# Side-chain changes in a minibinder modelled against FdhE

The target is the formate dehydrogenase accessory protein FdhE from an unclassified Pseudoclavibacter, or possibly one domain of it. The site is largely helical, with strand and loop residues completing a surface of mixed aromatic, aliphatic and charged side chains.

Target sequence: MTDTYTEVDPTETVGYLTPRQYDRLERAIGTSRWLVPWLYAAGHIATEQAGRSSRAEAPLPIPATWVAAHTIDDLLNRLQPWDDLRDAAADLQGQWLCRCLWQEVESAARNWPTEEKPHQVVYVRCRQCGRLALEWQPPAFAGDDIRVVCTMCGHLETPEMVAWDARLVIDEHTAHAVA

Starting binder, 94 residues: SLRLSEEEEEELFRRMKEIFMRLMGRSEISEGDEKLLRYLLRLILRYFRVRNATPGELSEERKRRRIRRLRRTIEAVVKMVKYRILRAIIVDPQ

Co-folded model of the target and the binder:
Amino acid sequence: MTDTYTEVDPTETVGYLTPRQYDRLERAIGTSRWLVPWLYAAGHIATEQAGRSSRAEAPLPIPATWVAAHTIDDLLNRLQPWDDLRDAAADLQGQWLCRCLWQEVESAARNWPTEEKPHQVVYVRCRQCGRLALEWQPPAFAGDDIRVVCTMCGHLETPEMVAWDARLVIDEHTAHAVA
Amino acid sequence: SLRLSEEEEEELFRRMKEIFMRLMGRSEISEGDEKLLRYLLRLILRYFRVRNATPGELSEERKRRRIRRLRRTIEAVVKMVKYRILRAIIVDPQ
Repeated sequence: MTDTYTEVDPTETVGYLTPRQYDRLERAIGTSRWLVPWLYAAGHIATEQAGRSSRAEAPLPIPATWVAAHTIDDLLNRLQPWDDLRDAAADLQGQWLCRCLWQEVESAARNWPTEEKPHQVVYVRCRQCGRLALEWQPPAFAGDDIRVVCTMCGHLETPEMVAWDARLVIDEHTAHAVA
Repeated sequence: SLRLSEEEEEELFRRMKEIFMRLMGRSEISEGDEKLLRYLLRLILRYFRVRNATPGELSEERKRRRIRRLRRTIEAVVKMVKYRILRAIIVDPQ
């Protein structure tokens, strides 16, 4: 558990950062790994859905989630010269980038524009109880797993197997329709 | 040089998009999904640049650290790509 030299008193500063600020930075780095791809794709899902259901008077501007993703990625790239975050924190320019990074990540995490809701899974029966009661449960946060759960018996399905079953059902219906 | 040309990169990207659209069961790709795939491609190319870096360009210690960080990020992005594909098949088929 304990490091040798790198063991640092948790009450001591890390370069220009307080221990609390350094902890903030580390959490922001970890969050960004999952948040950036989330901001590119998941936020856009809800934007696409909103565009379909709302009046199409003007096209939506570039999604704010893309701007946030790009900004965070750019800050991460600028921090690359410091392989050790402690070295970045000890550098005047580096510590400024660290502050910008956690601020952008924290802001984006609070403000992502959409949240997908659970959906009924049509066409596929629960393998355990046989009912058409499967529910798609999207990730609760960036990096979390999706789940497909039977709302009647609680059975947790493997999403890949559900996708396979869905494909088979759709292909069967298409083959009958072509006839 | 030893890096991919702009043309070679764009060809790889077109192939990525084709595979993605086939897995999604779609004939078009959304702008968000396109950005996601471009981000993944950039990460993969950066991973190989770091892995192939000479000792004069990067020390072995720095190389290992950067590879570890890139690999973890690539895994996260791949998980998001899987989420998009599974959603398209399970929630919104066709």

All structures and binding outcomes here are computed predictions, not measurements. Each mutant is made from, and compared with, the best binder so far, called the template.

## The C-terminal half of helix 3

G32E/I89N changes helices 2 and 3 of the binder, and computed binding goes down sharply. In the template, G32 grazes target H44 and I89 rests on target A163. The mutant cannot be placed reliably. Either crowding at position 32 or lost nonpolar contact at 89 could be responsible.

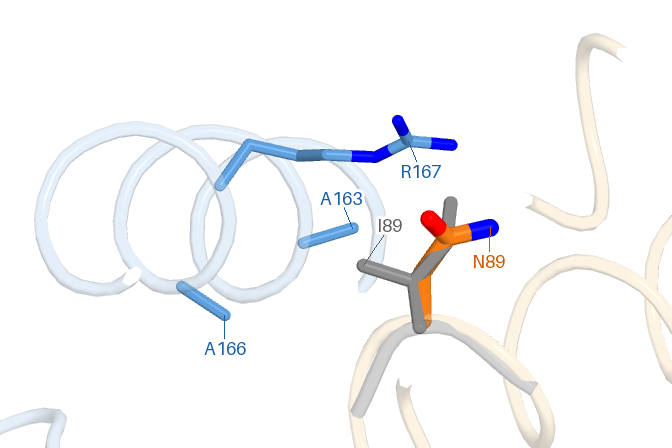
I89N overlaid on the template's pose near target A163, A166 and R167, with the old side chain gray, the new one orange and target residues blue. Only one of the repeated predictions is pictured each time, with dashes for its possible hydrogen bonds; the text follows the consensus of the predictions, so the two can differ.

Y83E is predicted to destabilize the complex severely. The binder's tyrosine lies against target I45, W136, P139 and I146 and hydrogen-bonds to target E116. No dependable pose emerges with glutamate, which probably underfills this hydrophobic patch and brings a like charge toward E116.

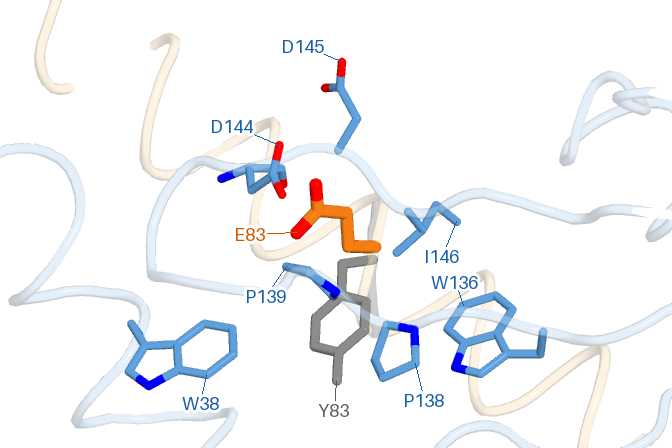
Y83E on the template's pose, with target residues including W136, P139 and I146.

The K79T mutant is expected to be a much weaker binder. Lysine runs along target W34, forms a salt bridge with target D145 and hydrogen-bonds to the backbone of target G143. Short, neutral threonine is unlikely to reproduce these contacts, and the mutant's placement is uncertain.

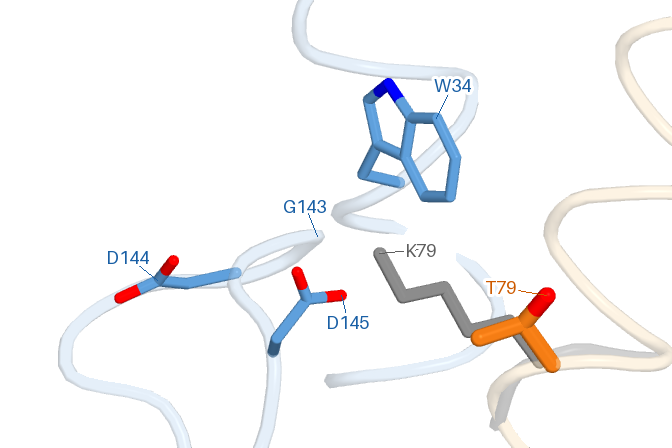
K79T on the template's pose, beside target W34, G143 and D145.

## The arginines of helix 3

R69L underperforms in silico by a wide margin. Binder R69 has no consistent partner in this template, and leucine only brushes target R33. Binder K79 also stops packing against target D145, but the local contacts do not explain so large a loss.

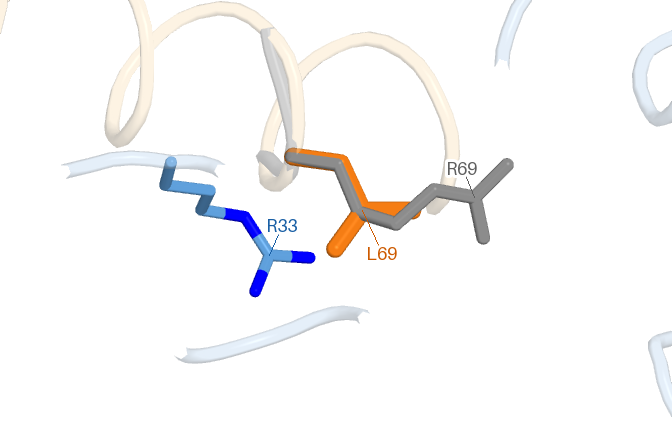
R69L near target R33, with the template overlaid on the mutant's pose.

With R65E/R84I, computed binding goes down steeply. Neither side chain at binder position 65 holds a steady contact. R84 leans on target I45, whereas isoleucine just reaches target A41. The binder shifts, losing the packing of A76 on target W34 and of K79 on target D145. Either mutation could drive this movement.

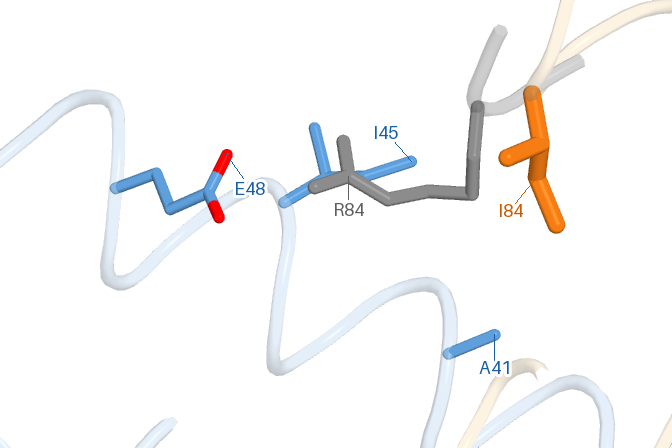
R84I with target A41, I45 and E48.

R66L is predicted to destabilize the complex greatly. Neither arginine nor leucine engages the target consistently, so the contacts leave this result unexplained.

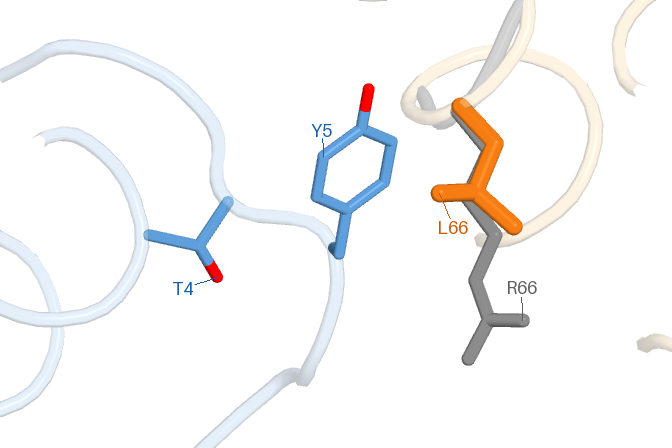
R66L near target T4 and Y5, with the template overlaid on the mutant's pose.

A far weaker binder is expected from R87I. The arginine lies across target I45 and W136 and forms a salt bridge with target E116. Isoleucine has neither the same reach nor the charge, which may be why the mutant lacks a reliable pose.

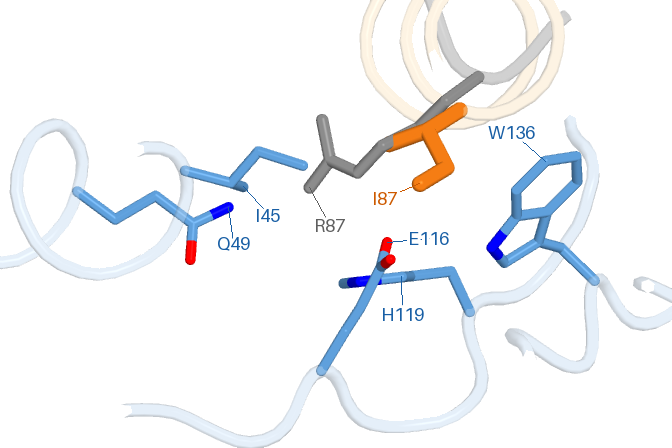
R87I on the template's pose, with target residues including I45, E116 and W136.

## Around the target helix bearing R33 and P37

V77A outperforms the template in silico. Valine at this helix 3 position has no stable target contact, while alanine lightly touches target P37. Earlier in the helix, binder R62 gains a hydrogen bond to the backbone of target P81, and binder R65 and R69 settle against target D83. The smaller, helix-favoring residue may let the helix seat differently. V77A is carried forward.

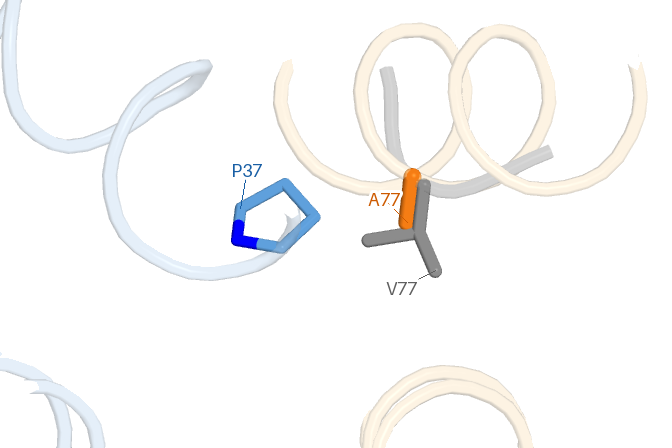
V77A beside target P37.

On the new template, R69E leaves computed binding essentially unchanged. Arginine forms a salt bridge and a backbone hydrogen bond with target D83, whereas glutamate merely skims target R33. New contacts may compensate: binder R42 hydrogen-bonds to target Y40, binder R46 pairs with target D73, and the backbone of binder I89 hydrogen-bonds to target Y123. The template keeps R69.

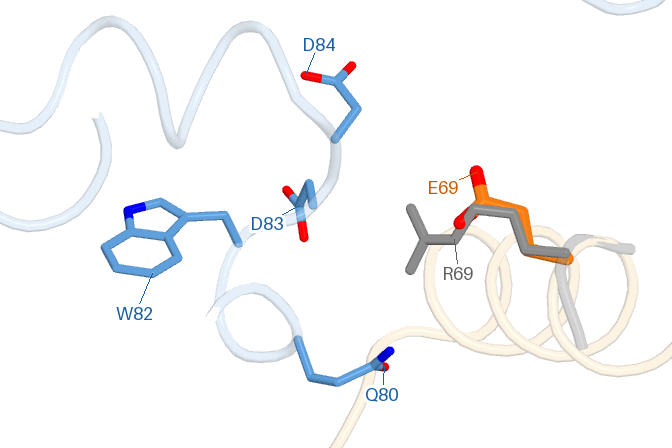
R69E with target Q80, W82, D83 and D84.

R72F/R87S is predicted to destabilize the complex strongly. Phenylalanine preserves packing on target R33 and removes a like-charge pairing with it, but gives up a salt bridge to target D3. Serine still touches target W136 but loses target E116, and binder R62 releases target P81. The lost salt bridges plausibly matter, though their effects are not separated.

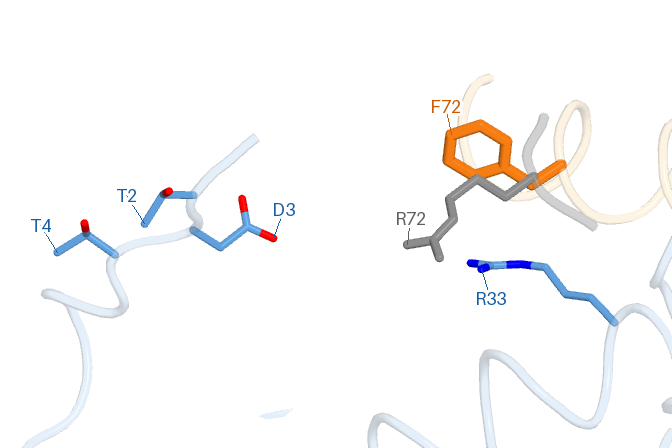
R72F with target T2, D3, T4 and R33.

For R42K/M80Q, computed binding goes up. On binder helix 2, lysine retains arginine's salt bridge to target D73. On helix 3, glutamine sits against target P37 and W38 as methionine does, with similar length but a polar tip. Binder R69 no longer packs against target D83. These contacts do not explain the gain, and neither mutation can be credited alone. Both join V77A in the template.

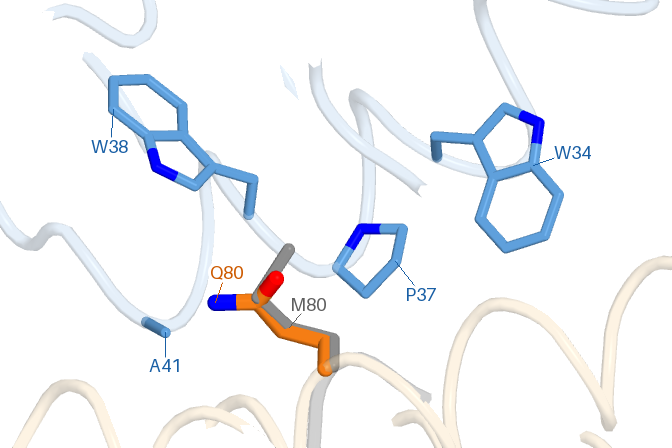
M80Q with target W34, P37, W38 and A41.

Y39K/R65E underperforms heavily in silico. On helix 2, Y39 covers target V36, P37 and Y40, and lysine trades this packing for a salt bridge to target D73. R65E removes a salt bridge to target D83. Binder E31 and K35 also lose target W66, and binder L36 loses target A41, suggesting that helix 2 loosens.

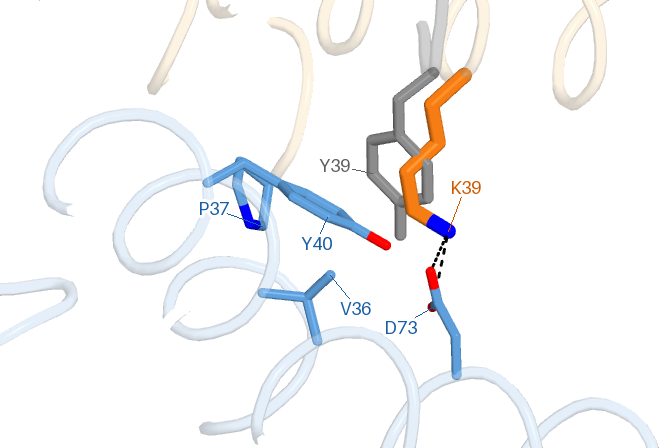
Y39K with target V36, P37, Y40 and D73.

Y39V/A76F is expected to bind far more weakly, and no trustworthy pose is found. Valine probably covers less of target V36, P37 and Y40 than tyrosine does. Binder A76 nestles against target R33 and W34, where phenylalanine may not fit. Either change could account for the loss.

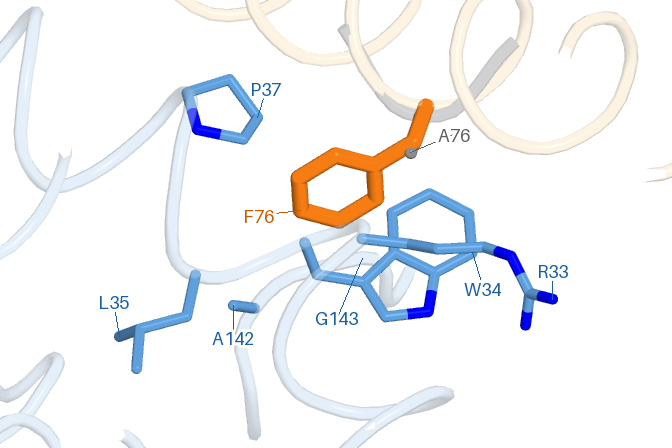
A76F on the template's pose, with target residues including R33, W34 and P37.

## The surface around target W136 and R167

Computed binding goes down with R87L/I89V. Leucine keeps contact with target W136 but cannot form the salt bridge to target E116. Binder I89 rests on target A163, its backbone hydrogen-bonded to target Y123, while valine makes only glancing contact with target A163, A166, R167 and I170. Both losses may contribute.

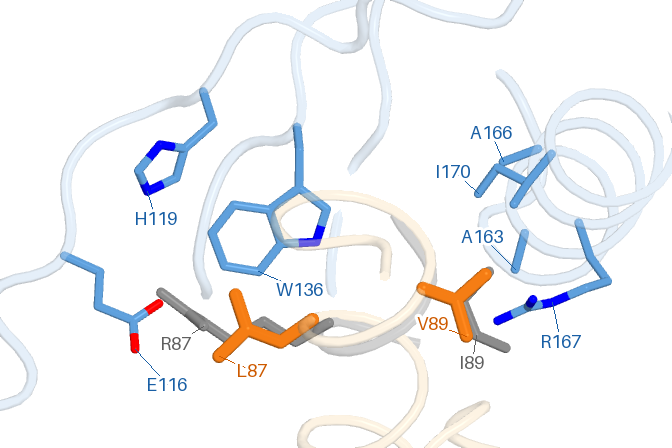
R87L/I89V with target residues including E116, W136, A163 and I170.

G25I/R87I is predicted to destabilize the complex substantially. In a binder loop, I25 presses against target R167, which glycine scarcely reaches. I87 retains target W136 but forfeits target E116, and binder L86 loses its packing on W136. The result is consistent with R87I alone on the starting binder, although replacing a flexible loop glycine may add a cost.

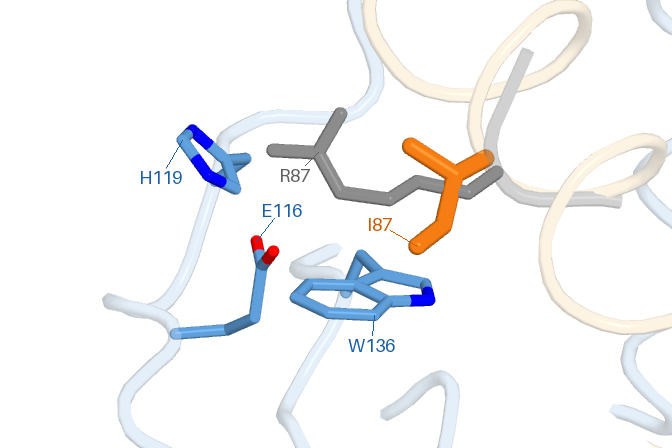
R87I with target E116, H119 and W136.

## The interface as a whole

The best design is R42K/V77A/M80Q, which is expected to be a much stronger binder than the starting sequence.

Final sequence: SLRLSEEEEEELFRRMKEIFMRLMGRSEISEGDEKLLRYLLKLILRYFRVRNATPGELSEERKRRRIRRLRRTIEAAVKQVKYRILRAIIVDPQ

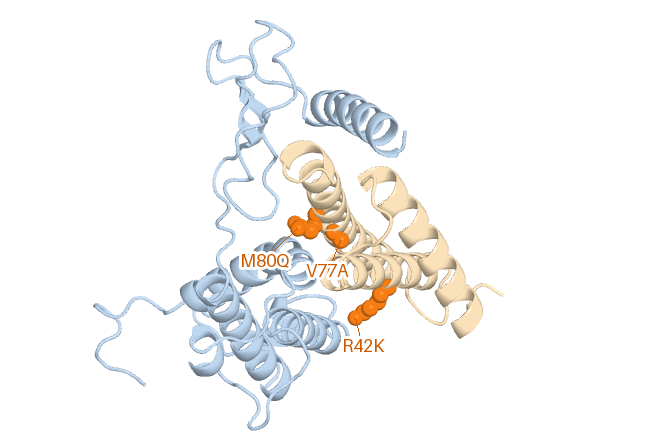
The final complex, with the target pale blue, the binder pale orange and the side chains changed by R42K/V77A/M80Q as orange spheres.

The predictions favor a binder whose helix 3 carries most of the interface. Aromatic Y83 and aliphatic L86, I90 and V91 surround target W136, with binder I89 on target A163. Long basic side chains meet the target's acids: binder K79 with D145, K82 with E160, R87 with E116, and R62, R65 and R66 with D83. Near target W34 and P37, the favored binder has small residues at 76 and 77 and accommodates glutamine at 80. Helix 2 adds aromatic Y39 against target V36, P37 and Y40, and a basic residue at 42 for target D73.

The predictions argue against an acid at binder position 83, threonine at 79, and leucine at 66 or 69, although glutamate is tolerated at 69 alongside V77A. Replacing Y39 or making position 65 acidic also looks unfavorable, on evidence from double mutants only. Every mutant lacking R87 underperforms in silico, which favors keeping a long, positively charged side chain opposite target E116.